# Nanobody design against a bacterial KANL3/Tex30 alpha/beta hydrolase-like domain-containing protein

Target sequence: MGKARKVRDEVLLALETPVLFVQGTRDRLCPLETLGEVRARMSAPNELFVVETGDHSLQVTKTHTKQTGVTQAESDAAVLAAIEAFLAQAAE

Starting nanobody, numbered sequentially along the chain: QVQLQESGGGLVQAGGSLRLSCAASGRTSSIGFMGWFRQAPGKEREFVATIDWSGGKAYYTDSVKGRFTISRDNAKNTVYLQMNSLKPDDTAVYYCAALPRYYFLSANPERYAYWGQGTQVTVSS

Predicted complex (target, then binder):
């Protein structure tokens, strides 16, 4: 477990616009559990999309690819699809 | 809450086929992926196959590719695992599991929120 950095709660809690979080499970800067606590306190609508084994750059591990058959390109495409769906919902 | 119920396990000779079913009920809109893990005696639970609940794209672990096919029946909230060319090494308890919508895909059983009770598959040589 590498060094964990605290999420900047003040900025997130002050947001008023909808937010989509795209988070890798190997991102040591923002653990998922900590992010969940902040999201629950936010007044802004927010959604989460998680990339299993994704690091800070959302690169997945070779072990994950071997275990599931997913490619990095497919993982990236899923992230883009999540962003597109989020933007479509936010456009009233 | 989502409830999962497996069926279709049993005893089969090597080279044979079985079809497993898993019916989901409850708040199925919270599911992102639904699929199968298996656990052989003395081993950890391992990922087998999963299918995107909405889009139908399927993913498989290497050892079952070309032999197993996962599919979904949208009308019945059910996924199926067609297991062909079965080998003794496929002997295990097979568990249906569902992954929440906010995960893309995971082979880590700890990410799965919902589990069936398991169905035994035994492949004799």
């Amino acid at each position: 477990m590498g060094k964990a950095r605290k999420v900047r709660d003040e900025v997130l809690l002050a947001l008023e616009t909808p937010v989509l979080f795209v988070q890798g499970t190997r991102d040591r800067l923002c653990p998922l559990e900590t992010l969940g606590e902040v999201r629950a306190r936010m007044s802004a609508p927010n959604e989460l999309f998680v990339v299993e084994t994704g690091d800070h750059s959302l690169q997945v591990t070779k072990t994950h690819t071997k275990q599931t058959g997913v490619t990095q390109a497919e993982s990236d495409a899923a992230v883009l699809a999540a962003i597109e769906a989020f933007l479509a919902q936010a456009a009233e | 809450q989502v409830q999962l119920q497996e069926s279709g396990g049993g005893l089969v000779q090597a080279g044979g086929s079985l079809r497993l079913s898993c019916a989901a009920s409850g708040r199925t809109s919270s599911i992102g992926f639904m699929g199968w893990f298996r656990q052989a005696p003395g081993k950890e639970r391992e990922f087998v196959a999963t299918i995107d609940w909405s889009g139908g794209k399927a993913y498989y672990t290497d050892s079952v590719k070309g032999r197993f096919t996962i599919s979904r029946d949208n009308a019945k909230n059910t996924v199926y695992l067609q297991m062909n060319s079965l080998k003794p090494d496929d002997t295990a308890v097979y568990y249906c599991a569902a992954l929440p919508r906010y995960y893309f895909l995971s082979a880590n059983p700890e990410r799965y929120a919902y589990w069936g009770q398991g169905t035994q598959v035994t492949v004799s040589s």

All structures and outcomes here are computed predictions, and none has been measured in an experiment.

## CDR3 at the target's L48–V51 strand

What does F104→T, in the binder's CDR3, do to the starting design?

Prediction: The replacement is predicted to improve binding. F104 spreads its ring across target F49, V70, E74, S75 and A78. T104 keeps the contact with F49 and the backbone hydrogen bond to V50, gives up the rest, and instead touches V51 and hydrogen-bonds to the backbone of E52. Nearby, binder L105 gains a backbone hydrogen bond to target H64, while Y102 leaves target L48. A small side chain with a hydroxyl seems to suit the strand's edge better than a broad ring. This design becomes the parent, the best so far, on which further replacements are made.

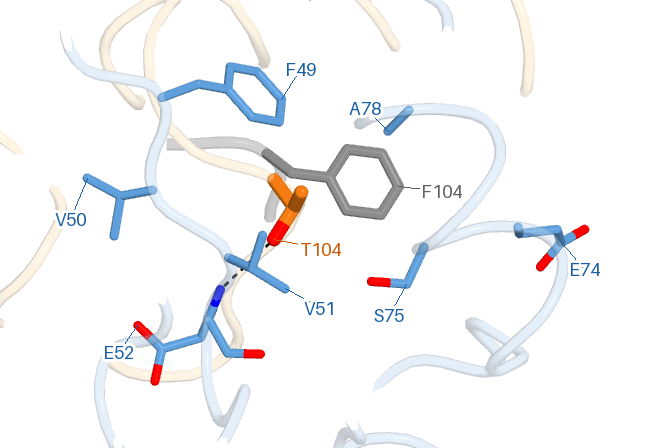
F104→T beside target F49, V50, V51 and E52, with the old side chain in gray, the new one in orange and target residues in blue. These views use one predicted model apiece and draw its polar contacts as dashes; the description keeps to bonds found in a majority of the models.

How does Y102→I, two positions earlier in CDR3, compare with that parent?

Prediction: A large boost in binding is predicted. Both residues make the same backbone hydrogen bond to target V50, and the only contact change is that binder L105 loses target V70, so the contacts do not explain the gain. One possibility is that isoleucine, branched at its beta carbon, favors the extended backbone needed to pair with a strand. The parent now carries I102 and T104.

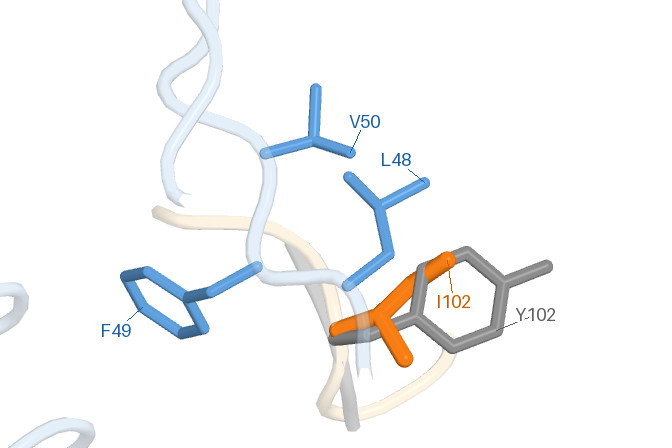
Y102→I next to target L48, F49 and V50.

What happens with I102→T at the same position?

Prediction: This replacement is predicted to be neutral. The backbone hydrogen bond to target V50 persists. Threonine is more polar than isoleucine but shares its branching, which suggests that shape matters more here than hydrophobicity. The parent keeps I102.

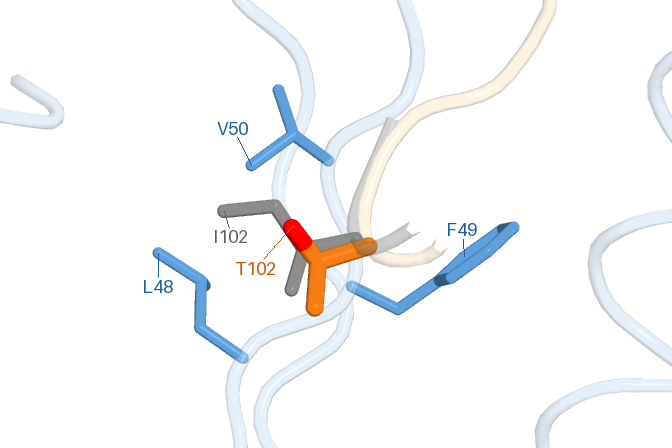
I102→T alongside target L48, F49 and V50.

## The target's H64–V70 stretch

How does the design respond to A107→N in CDR3?

Prediction: It is predicted to impair binding severely. A107 rests its methyl group against Q67 in a target helix. With asparagine, the complex has no reliable modelled arrangement, so new contacts cannot be read. A polar amide may be poorly accommodated where a nonpolar group sat. A107 stays.

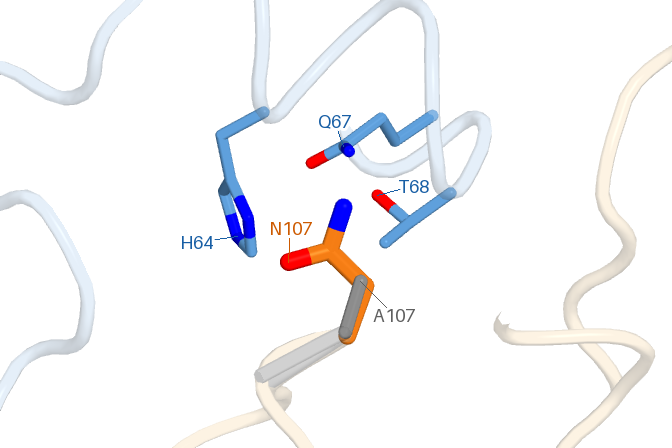
A107→N, overlaid on the parent's pose, near target H64, Q67 and T68.

What follows from L105→Y, also in CDR3?

Prediction: Binding is predicted to weaken greatly. L105 lies against target T68 and makes a backbone hydrogen bond to H64. The tyrosine design cannot be placed on the target with confidence. Its long, rigid ring may not fit the space that leucine occupies, and the parent is unchanged.

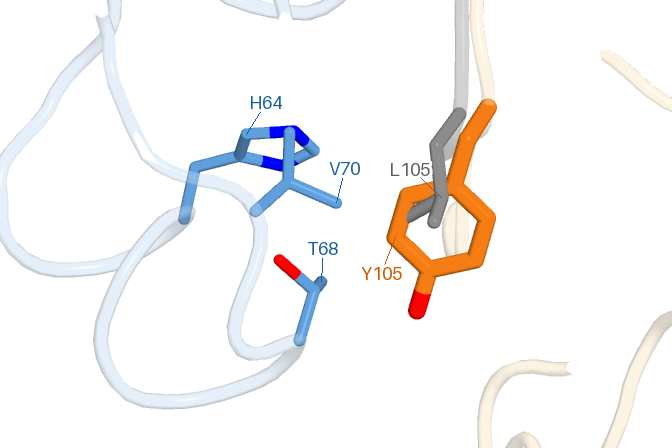
L105→Y with target H64, T68 and V70.

What is the effect of Y59→M in CDR2?

Prediction: The replacement is predicted to be strongly deleterious. Y59 leans on target V70, while methionine reaches both V70 and T68. Binder L105 regains V70, and the binder's framework residue F47 loses T68. These shifts do not clearly account for so large a drop, and they show that touching more residues need not help. Y59 is retained.

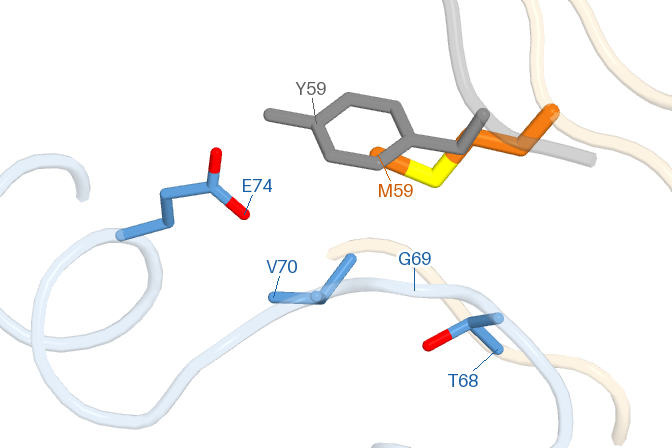
Y59→M near target T68, G69, V70 and E74.

How do I102→M and L105→T fare together in CDR3?

Prediction: The pair is predicted to diminish binding sharply. M102 preserves the backbone hydrogen bond to target V50. T105 touches target V70 but lacks leucine's contact with T68 and its backbone bond to H64, and binder S106 loses its hydrogen bond to target E52. The visible changes center on 105, although methionine also removes the branching at 102, so neither replacement can be blamed alone. Neither is kept.

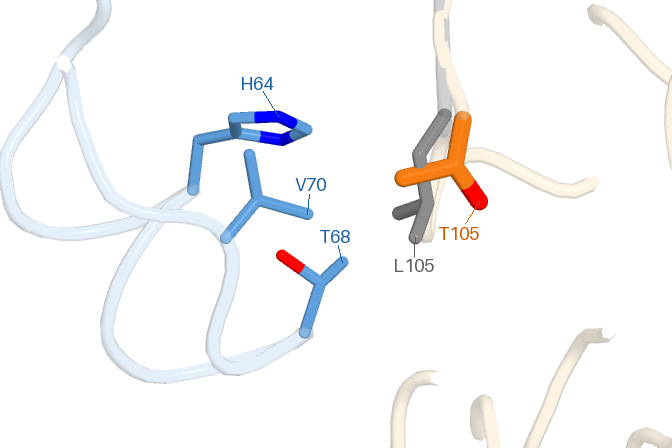
L105→T, one of the two replacements, with target H64, T68 and V70.

## CDR3 from target V50 and E52 to T68

What does Y103→T do in the strand-facing part of CDR3?

Prediction: It is predicted to weaken binding considerably. Y103 sits against target V50. Threonine keeps that contact and adds a hydrogen bond to the V50 backbone, while binder L105 picks up target V70 and R111 loses target T25. The new bond apparently cannot make up for the ring, which may cover V50 and help support the surrounding loop. The parent keeps Y103.

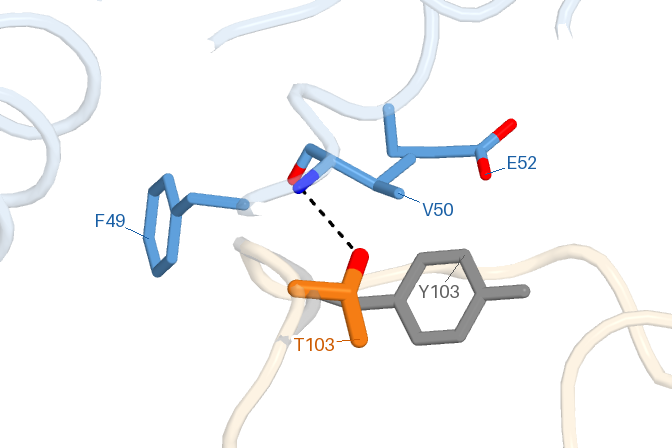
Y103→T beside target F49, V50 and E52.

How does R111→K, later in CDR3, affect the design?

Prediction: A large loss of binding is predicted. R111 forms a salt bridge with target E52 and lies against both E52 and T25. Lysine retains only the salt bridge. Positive charge alone seems insufficient, perhaps because arginine's flat guanidinium group offers more surface and more hydrogen-bond donors. R111 remains.

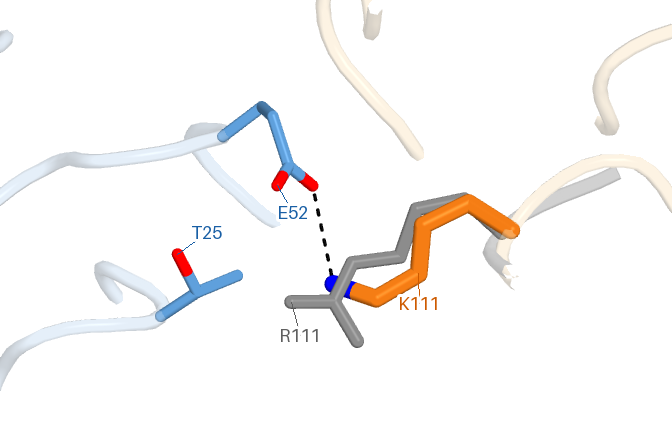
R111→K with target T25 and E52.

What comes of L105→N in the middle of CDR3?

Prediction: This design is predicted to impair binding greatly. No dependable pose emerges to compare with leucine's contacts at target T68 and H64. Asparagine is close to leucine in size but polar, suggesting that the site needs a nonpolar side chain as well as a suitable shape. The parent is unchanged.

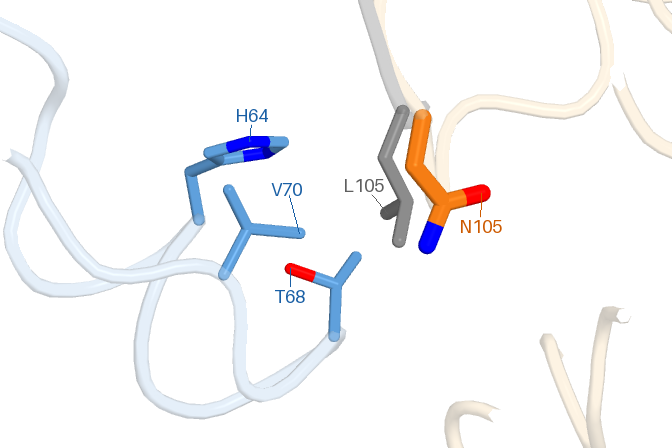
L105→N near target H64, T68 and V70.

And what of N108→D, three residues further along?

Prediction: The replacement is predicted to be deleterious. N108 only grazes target E52. Aspartate puts a negative charge close to that glutamate, and binder R111 loses its contact with target T25. Repulsion between like charges is the likely cause, so even a peripheral residue can matter. N108 stays.

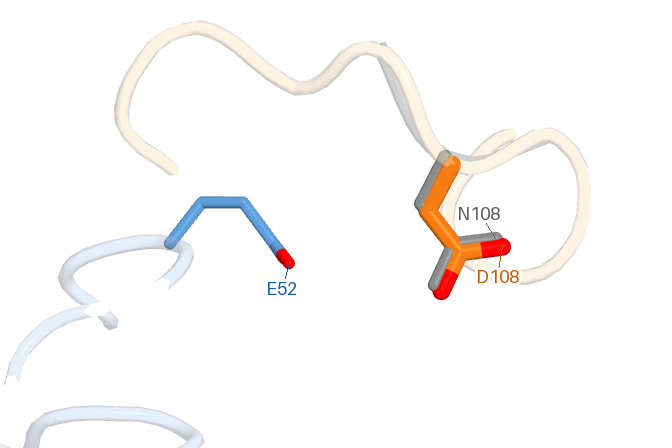
N108→D next to target E52.

## CDR2 and CDR3 at target Q67 and T68

What happens when Y59→V in CDR2 is combined with A107→I in CDR3?

Prediction: Together they are predicted to strengthen binding. V59 contacts target T68 where tyrosine contacted V70, and I107 meets target Q67 with a larger nonpolar side chain than alanine's. Binder L105 regains target V70. Three interactions disappear: binder F47 with target T68, the L105 backbone bond to target H64, and the S106 hydrogen bond to target E52.

Compact, branched hydrocarbons may fit this surface well enough to outweigh those losses, but neither replacement is tried alone, so the credit belongs to the pair. The new parent carries V59, I102, T104 and I107.

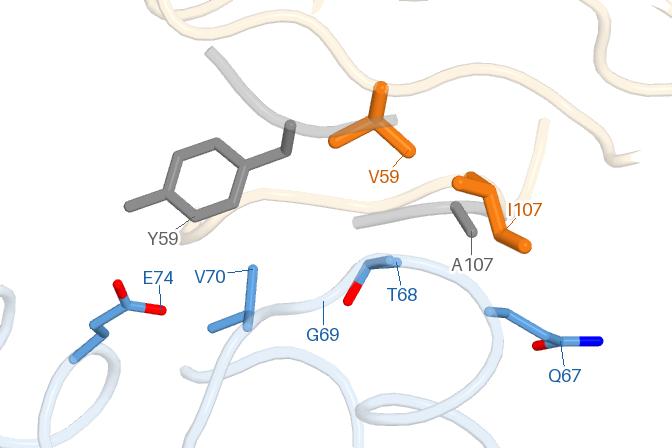
Y59→V and A107→I with target Q67, T68, G69, V70 and E74.

## Along the length of CDR3

How does Y103→W compare with this parent?

Prediction: It is predicted to diminish binding. Tryptophan keeps tyrosine's contact with target V50 and extends to T25, and binder S106 recovers its hydrogen bond to target E52. The added contacts do not explain the decline. Since threonine also fares poorly, the position may prefer a ring of about tyrosine's size. Y103 is retained.

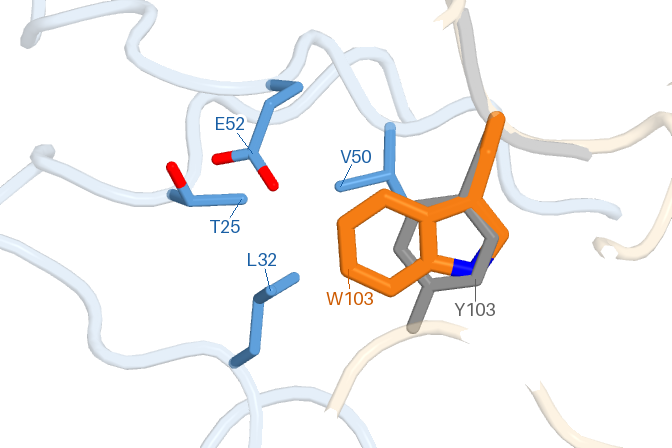
Y103→W among target T25, L32, V50 and E52.

What do the adjacent replacements Y103→N and T104→N do?

Prediction: Binding is predicted to be much weaker. N103 merely brushes target F49 and V50, where tyrosine sat firmly on V50. N104 keeps F49 and the backbone bond to V50, but loses threonine's contact with V51 and its hydrogen bond to the E52 backbone. Binder S106 regains its bond to target E52. Both replaced positions loosen their hold on the strand, and their shares of the loss cannot be separated. The parent stands.

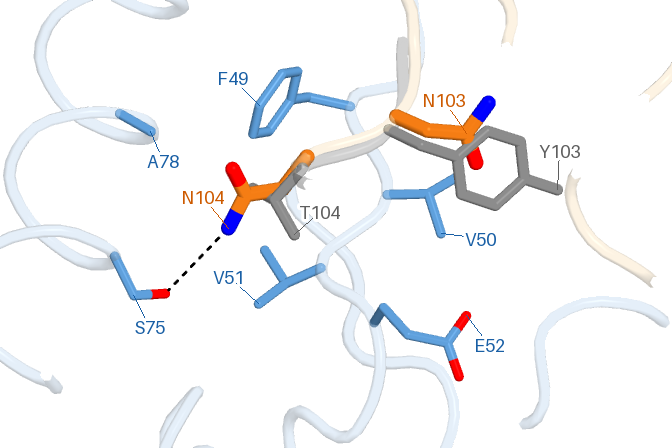
Y103→N and T104→N along target F49, V50, V51 and E52.

What does R111→K do now that the parent includes V59 and I107?

Prediction: It is again predicted to be highly deleterious. This time lysine keeps both the salt bridge to target E52 and the contact with T25, and binder S106 gains a hydrogen bond to E52. Losing T25 therefore cannot be the general explanation. What both lysine designs lack is arginine's close packing against E52 itself, which points to the shape of the guanidinium group. R111 stays.

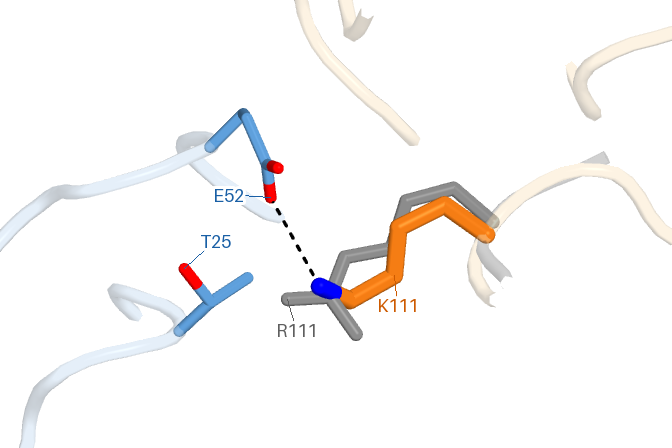
R111→K beside target T25 and E52.

How does the design respond to I102→K together with S106→R?

Prediction: The combination is predicted to impair binding severely. In this parent, I102 touches target L48 and pairs with the V50 backbone, while S106 nestles against target E52. The new design yields no trustworthy pose. Lysine may be ill suited beside L48, or arginine may crowd a site that binder R111 already occupies, but the cause is unresolved. Both replacements are dropped.

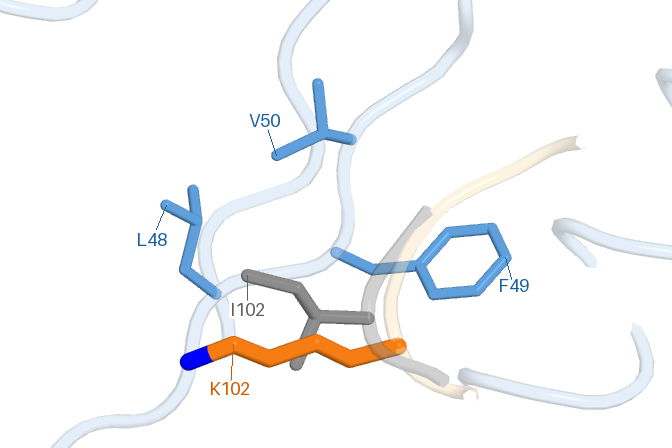
I102→K, one of the two replacements, overlaid on the parent's pose near target L48, F49 and V50.

What is the result of T104→L?

Prediction: A steep drop in binding is predicted. Leucine preserves the backbone bond to target V50 but contacts S75 and A78, as the original phenylalanine did. It loses F49, V51 and the hydrogen bond to the E52 backbone, while binder I102 gains a contact with target V50. This supports the inference that position 104 is better used to grip the strand than to reach the neighboring helix. T104 is kept.

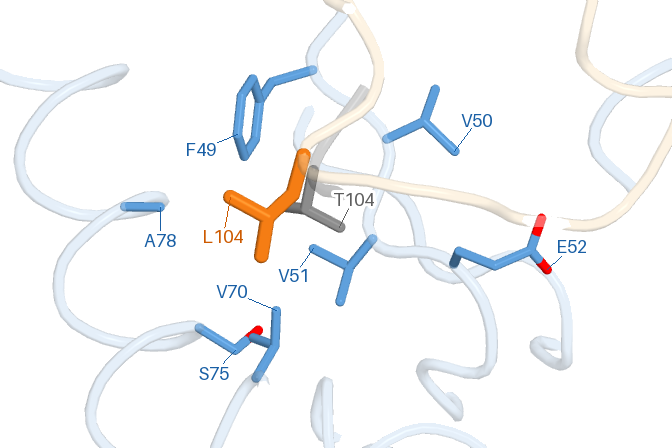
T104→L with target F49, V50, V51, E52, S75 and A78.

What does L105→K do one position along?

Prediction: The replacement is predicted to weaken binding greatly. L105 spans target T68 and V70, whereas lysine touches only V70. A flexible, charged chain is probably a poor substitute for leucine's compact hydrocarbon between these residues. The parent keeps L105.

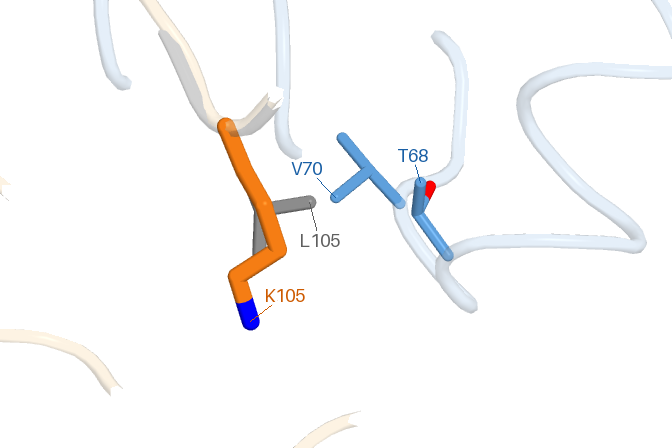
L105→K beside target T68 and V70.

## What this target wants from a binder

The best design overall carries Y59→V, Y102→I, F104→T and A107→I. It has a confidently modelled interface and is predicted to bind far better than the starting nanobody.

Final sequence: QVQLQESGGGLVQAGGSLRLSCAASGRTSSIGFMGWFRQAPGKEREFVATIDWSGGKAVYTDSVKGRFTISRDNAKNTVYLQMNSLKPDDTAVYYCAALPRIYTLSINPERYAYWGQGTQVTVSS

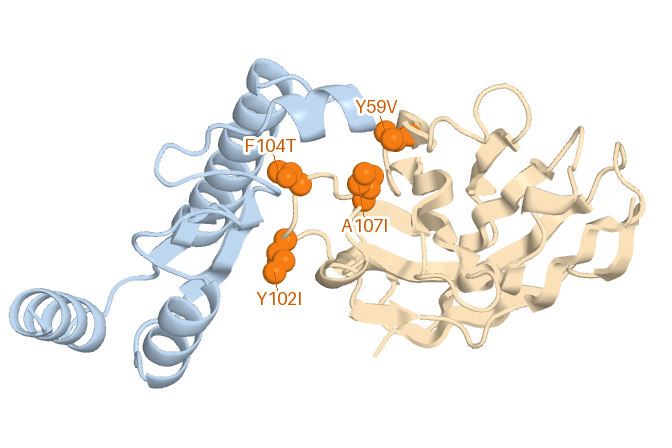
The whole final complex, with the target in pale blue, the binder in pale orange and the side chains that differ from the start as orange spheres.

The predictions favor a CDR3 that pairs with the target's strand through backbone hydrogen bonds from binder positions 102 and 104 to V50. Position 102 does best with a beta-branched residue, either isoleucine or threonine. Position 103 favors tyrosine over both smaller threonine and larger tryptophan. At 104, threonine combines contact with target F49 and V51 with a hydrogen bond to the E52 backbone, and bulkier nonpolar residues do less well.

Around target Q67, T68 and V70, the predictions favor aliphatic side chains: leucine at binder position 105, and valine at 59 together with isoleucine at 107. Aromatic, polar and charged replacements at 105 are best avoided, as are methionine at 59 and asparagine at 107.

At target E52, they favor arginine specifically at binder position 111 and no negative charge at 108. Binder S106 also touches E52, and K57 forms a salt bridge with target E74, though neither is varied on its own. Throughout, side-chain fit appears to matter more for predicted binding than simply adding contacts.